The target is a cyclic nucleotide-binding domain-containing protein, possibly a single domain of it. Its site combined a surface of strands and loops with one face of a helix, and the starting design was a 70-residue minibinder that met it with three strands and a helix.

Target sequence: MTKAIKLLTALPPPQRERLMALAREVSFPEDTRIFESGGVADRFWVIRSGAVSLDQRVNDLRRVTVAGLGTGDLLGWSWLFPPHRWDFGAVAFSPVRAYEFDAAAVLRLCEEDPPLGMALVRSVAEVLAHRLETTRGQLMEQYTMHRRSGAL

Starting binder: NDLELEQYRKKRGKKLTLFFIAKVNGHTYFELVVLPKDATEKEIEEAKERFLEKVKKAEEKIEKLKEENQ

All structures and binding effects here were computed from modelled interfaces, not measured. Each round mutated the incumbent, the best design so far.

## Round 1: position 57

Arginine in place of Lys57 was predicted to be neutral for binding. This binder helix residue already lay against target Glu141, and arginine added a salt bridge, perhaps too exposed to solvent to count for much. The starting design remained the incumbent.

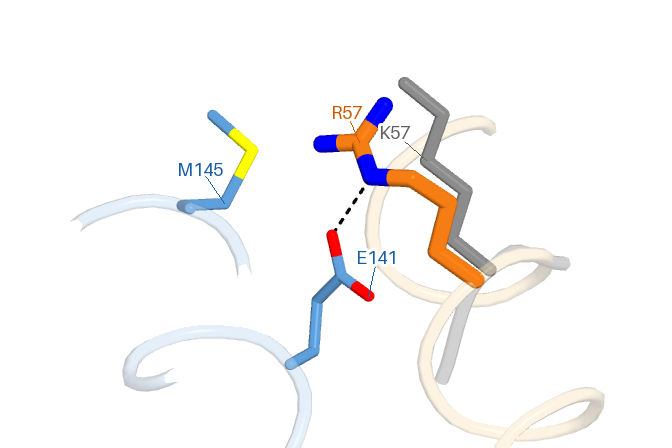
Arginine in place of Lys57 near target Glu141 and Met145, with the old side chain gray, the new one orange and target residues blue. Only one of the repeated predictions is pictured each time, with dashes for its possible hydrogen bonds; the text counts only contacts that most of the models share.

## Round 2: positions 21, 57 and 61

With glutamine in place of Ile21, methionine in place of Lys57 and isoleucine in place of Lys61, the modelled complex was about equally stable. On the binder's second strand, Gln21 hydrogen-bonded to target Asp73 and the Gly68 backbone. On its helix, Met57 reached target Met145, while Ile61 gave up a hydrogen bond to target Thr144. Gains and losses may have cancelled, and none of the mutations was kept.

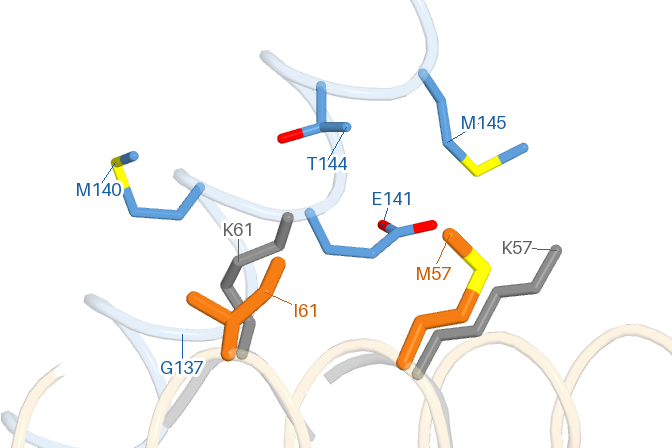
Methionine in place of Lys57 and isoleucine in place of Lys61, near target Met140, Glu141, Thr144 and Met145.

## Round 3: position 30

Isoleucine in place of Phe30 gave a binder predicted to be far looser than the incumbent, and was dropped. From the third strand, phenylalanine had covered target Val66, Ala67 and Gly68, and isoleucine lost only Val66. That hardly explains so large a penalty. Possibly a side chain branched next to its backbone fits badly against this target strand.

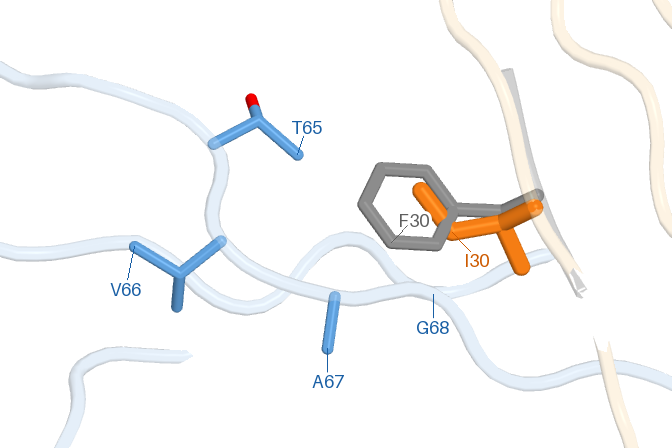
Isoleucine in place of Phe30, beside target Val66, Ala67 and Gly68.

## Round 4: position 32

Glutamate in place of Leu32 was computed to be neutral for binding. Farther along the third strand, it exchanged packing against target Thr65 for a hydrogen bond to it. Threonine offers both a methyl and a hydroxyl, which may let it accept either partner. Leucine stayed.

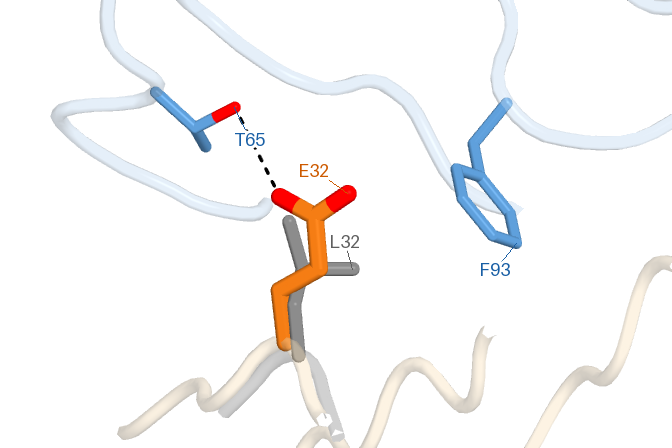
Glutamate in place of Leu32, near target Thr65 and Phe93.

## Round 5: position 62

Following the introduction of valine in place of Ile62, predicted stability was about the same. The shorter helix side chain still touched target Glu133 but left Gly137, which binder Lys61 now contacted, perhaps compensating. The incumbent stood.

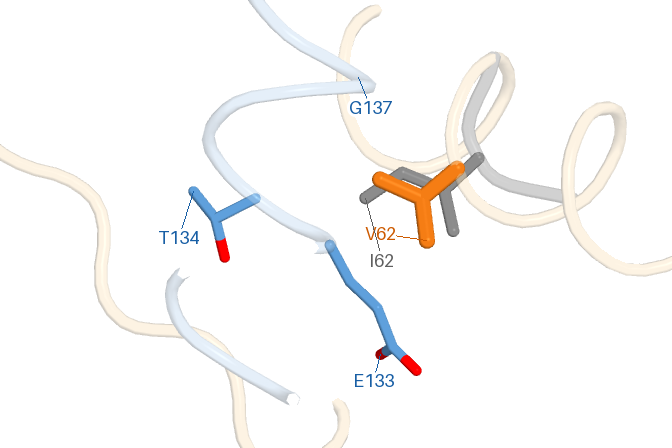
Valine in place of Ile62, facing target Glu133, Thr134 and Gly137.

## Round 6: positions 6, 8 and 19

Aspartate in place of Glu6, phenylalanine in place of Tyr8 and tyrosine in place of Phe19 made a binder expected to be looser than the incumbent. On the first strand, the shorter Asp6 lost the hydrogen bonds to target Thr71, and Phe8 lacked the hydroxyl that had bonded to the target Gly50 backbone. On the second, Tyr19 gained a hydrogen bond to the target Val52 backbone. Losing the Thr71 bonds was a plausible cause, though not isolated, and the set was discarded.

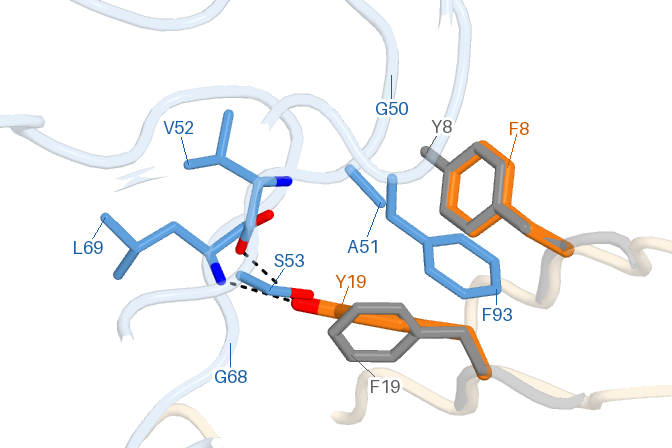
Phenylalanine in place of Tyr8 and tyrosine in place of Phe19, near target Gly50, Ala51, Val52 and Phe93.

## Round 7: positions 29, 58 and 65

Histidine in place of Tyr29, glutamine in place of Ala58 and methionine in place of Leu65 were together predicted to be favorable for binding. His29, on the third strand, kept target Thr134 but released Gln138. On the helix, Gln58 only grazed target Gln138, while Met65 held target Met140 and extended to Arg136. Flexible methionine may suit those long side chains, but no single mutation could be credited. This design became the incumbent.

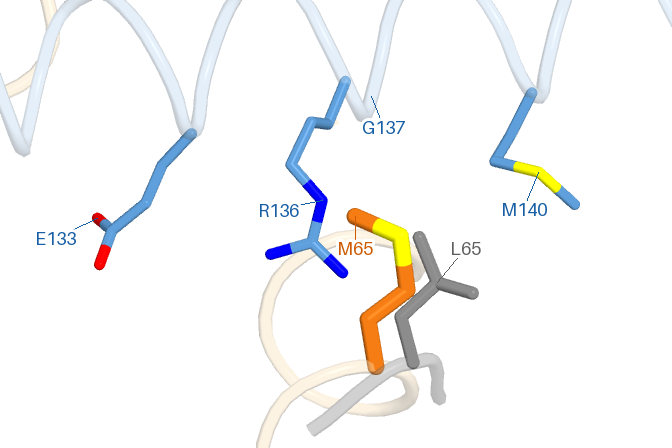
Methionine in place of Leu65, near target Arg136 and Met140.

## Round 8: position 19

With isoleucine in place of Phe19, the computed complex was about as stable as before. The ring had spanned target Ala51, Ser53, Gly68 and Phe93, whereas isoleucine reached only Phe93. Hydrophobic contact with that aromatic residue may be what matters most here. Phenylalanine was retained.

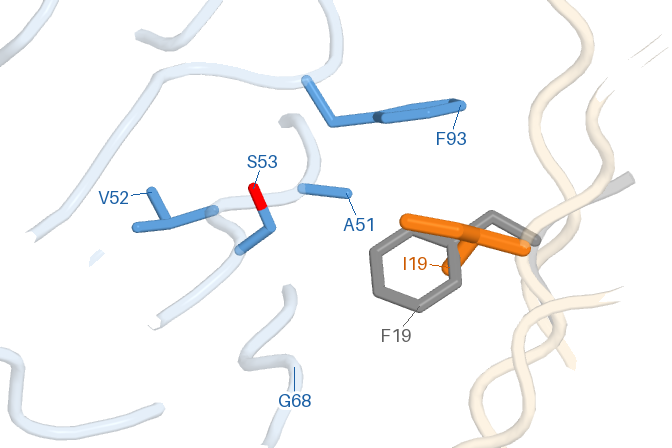
Isoleucine in place of Phe19, near target Ala51, Ser53, Gly68 and Phe93.

## Round 9: position 54

Alanine in place of Lys54 left predicted binding on par with the incumbent. Neither residue at this helix position touched the target consistently, so there was probably little to lose. The mutation was not adopted.

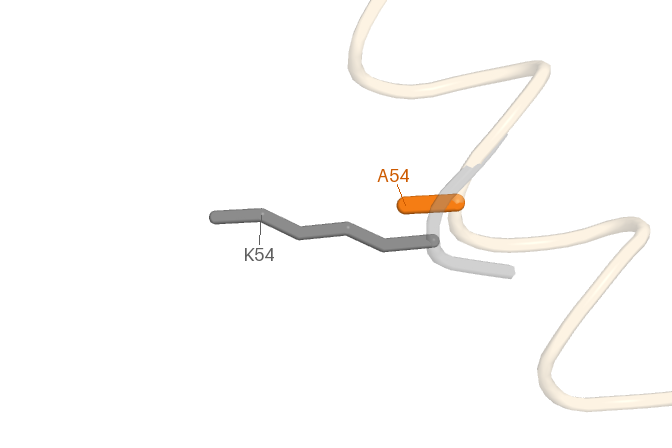
Alanine in place of Lys54, with no target residue close enough to be drawn.

## Round 10: position 8

Histidine in place of Tyr8 was modelled as neutral for binding. The smaller ring still rested on target Gly50, Ala51 and Phe93, but lost Ser94 and the hydrogen bond to Gly50. That bond therefore appeared dispensable, although tyrosine stayed.

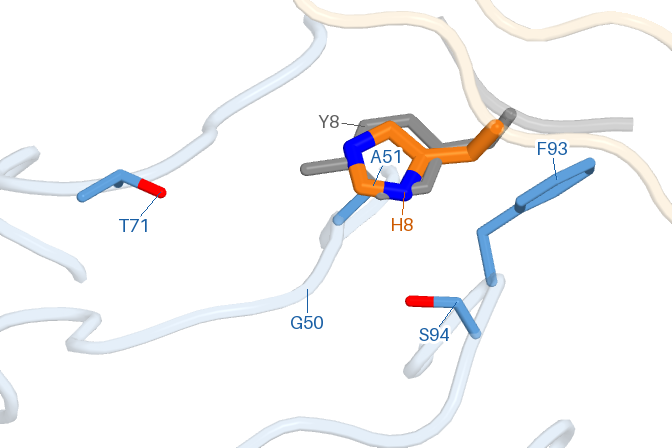
Histidine in place of Tyr8, beside target Gly50, Ala51, Phe93 and Ser94.

## Round 11: position 9

After lysine was put in place of Arg9, the complex was predicted to be about equally stable. The mutation preserved the charge at a first-strand position with no lasting target contact. It was not carried forward.

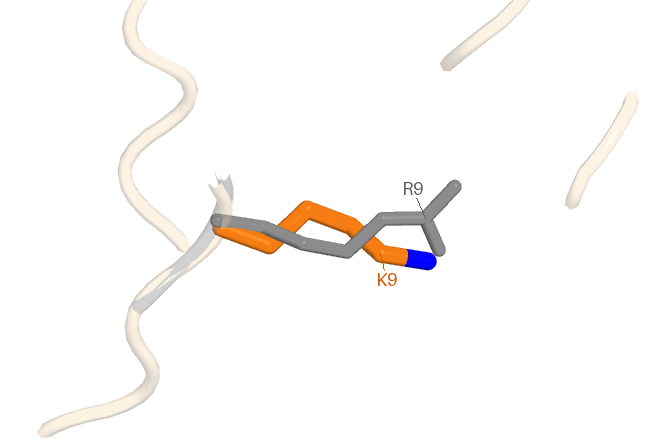
Lysine in place of Arg9, with no target residue near enough to appear.

## Round 12: position 27

Arginine in place of His27 gave a binder computed to be level with the incumbent. At this third-strand position it kept contact with target His130, added Thr134, and turned a hydrogen bond to Glu133 into a salt bridge. Either side chain seemed able to satisfy that carboxylate, and histidine remained.

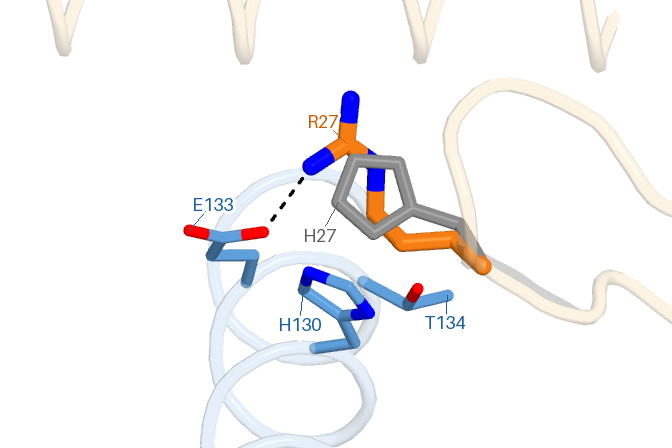
Arginine in place of His27, against target His130, Glu133 and Thr134.

## Round 13: positions 8, 19 and 61

Tryptophan in place of Tyr8, leucine in place of Phe19 and arginine in place of Lys61 were jointly neutral for predicted binding. Trp8 covered the same patch as tyrosine without its hydrogen bond, and Leu19 kept only target Phe93. Arg61 traded a salt bridge with target Glu141 for packing along Gly137, Met140 and Glu141. The strand positions again seemed tolerant, and the incumbent was unchanged.

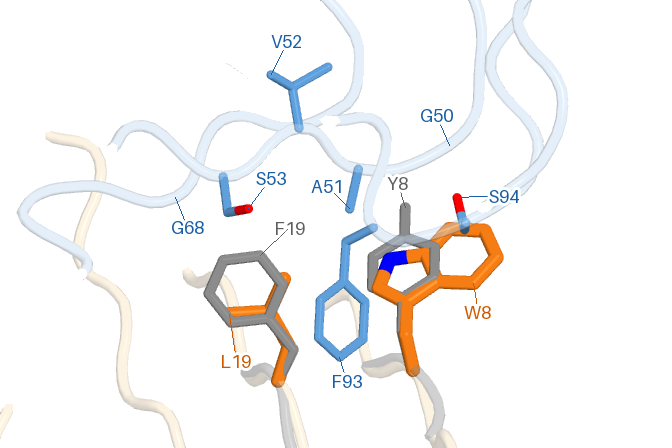
Tryptophan in place of Tyr8 and leucine in place of Phe19, around target Gly50, Ala51, Gly68 and Phe93.

## Round 14: positions 12, 61 and 66

With alanine in place of Arg12 and glutamate in place of both Lys61 and Lys66, modelled stability was about the same. First-strand Arg12 had formed a salt bridge with target Asp31, and the helix lysines with target Glu141 and Glu133. All were lost, and Glu66 put like charge beside Glu133. These pairs may have been worth little, or new packing by binder Gln58 and Ile62 may have offset their loss. The set was not kept.

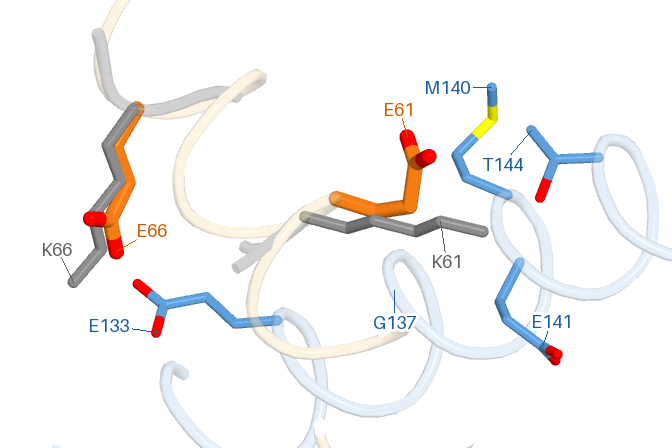
Glutamate in place of Lys61 and Lys66, near target Glu133, Met140 and Glu141.

## Round 15: position 30

Alanine in place of Phe30 produced a binder predicted to be tighter than the incumbent. Alanine touched only target Gly68, but binder Thr28 gained contact with target Asp73, Lys57 with Glu141, and Gln58 with Gly137. A small side chain may let the binder settle more closely, which would also fit the poor result with branched isoleucine. This became the new incumbent.

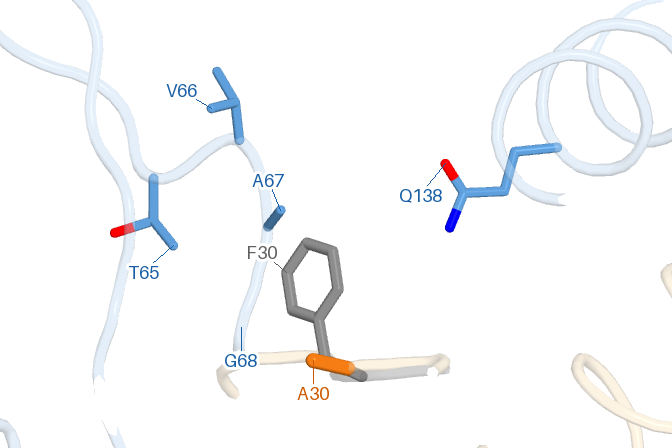
Alanine in place of Phe30, opposite target Val66, Ala67 and Gly68.

## Round 16: position 57

Arginine in place of Lys57, now on the Ala30 design, was predicted to be neutral for binding. As in round 1, it added a salt bridge to target Glu141, suggesting that this charge pair offers little. Lysine stayed.

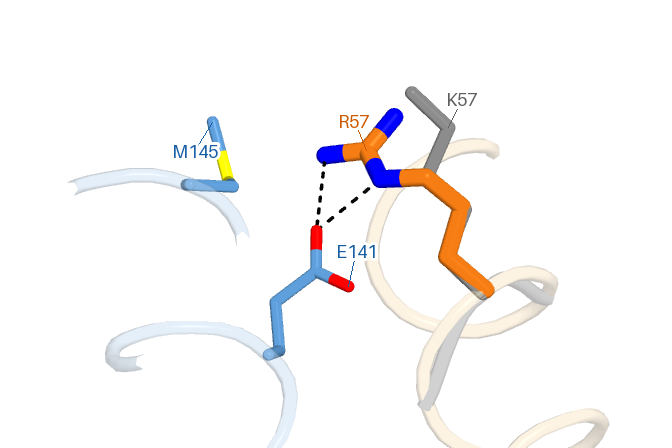
Arginine in place of Lys57, beside target Glu141 and Met145.

## Round 17: position 61

Following the mutation to isoleucine in place of Lys61, the computed complex was about equally stable. Isoleucine lost the hydrogen bond to target Thr144 but lay against Met140 and Glu141. Nonpolar contact may serve as well as a charged tip here. The incumbent held.

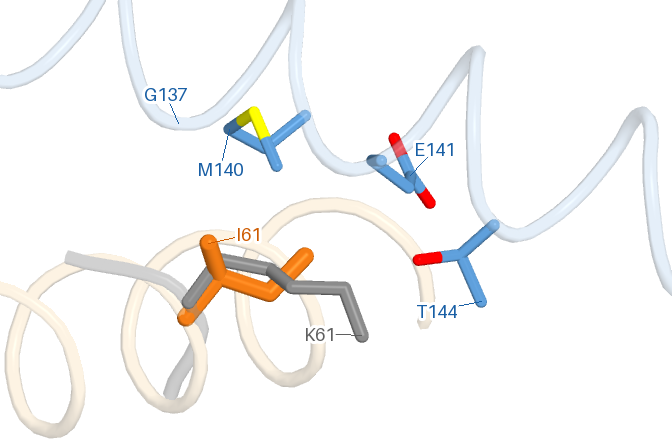
Isoleucine in place of Lys61, near target Met140, Glu141 and Thr144.

## Round 18: positions 29, 32 and 66

Asparagine in place of His29, histidine in place of Leu32 and tryptophan in place of Lys66 gave a binder expected to be far looser than the incumbent. Asn29 scarcely reached target Thr134, His32 lost target Phe93, and Trp66 lay against target Glu133 without a salt bridge. Binder His27 also lost its hold on Glu133. Since round 14 had tolerated losing the Lys66 salt bridge, disrupted packing seemed the likelier cause, though no mutation was isolated. The set was discarded.

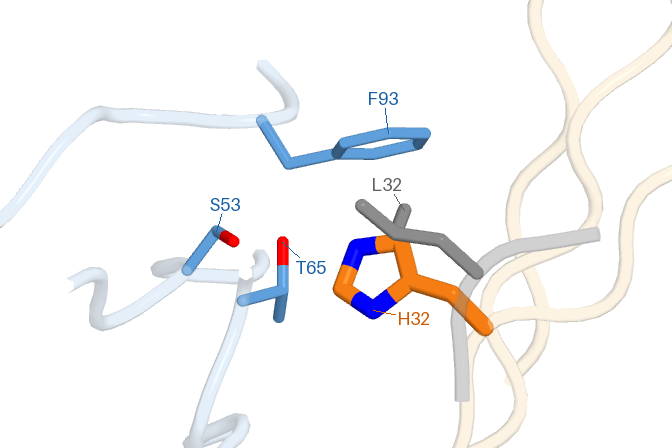
Histidine in place of Leu32, near target Ser53, Thr65 and Phe93.

## The final design

The best design came from round 15, carrying His29, Ala30, Gln58 and Met65. It was predicted to bind better than the start, with a confidently modelled interface.

Final binder: NDLELEQYRKKRGKKLTLFFIAKVNGHTHAELVVLPKDATEKEIEEAKERFLEKVKKQEEKIEKMKEENQ

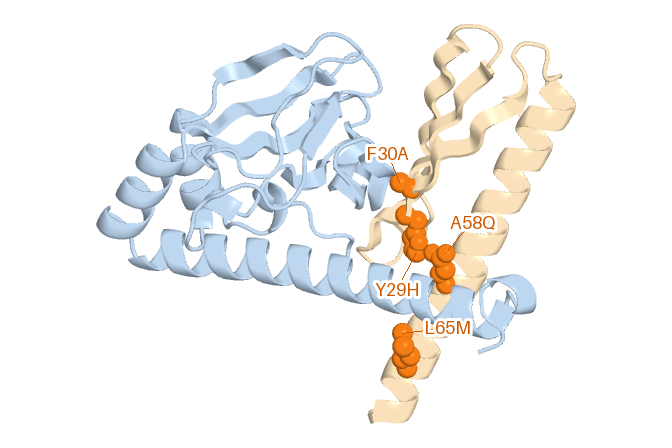
The final complex, with the target pale blue, the binder pale orange and the side chains that differ from the start as orange spheres.

## What the target wants

On the target's strands and loops, the predictions favored alanine at binder position 30, over target Gly68. They accepted varied rings at position 8 and phenylalanine, isoleucine or leucine at 19, both against target Phe93. Glu6, bonded to target Thr71, looked worth preserving. Binder Lys10 and Lys23, paired with target Asp31 and Asp73, were never varied.

Along the target helix, they favored His29, Gln58 and Met65 as a set. They accepted histidine or arginine at 27 to engage target Glu133, and isoleucine or valine at 62. Positions 57 and 61 were permissive, and extra salt bridges brought no clear predicted gain.

The predictions argued most strongly against isoleucine at 30 and the combination of Asn29, His32 and Trp66, and also against Asp6, Phe8 and Tyr19 together.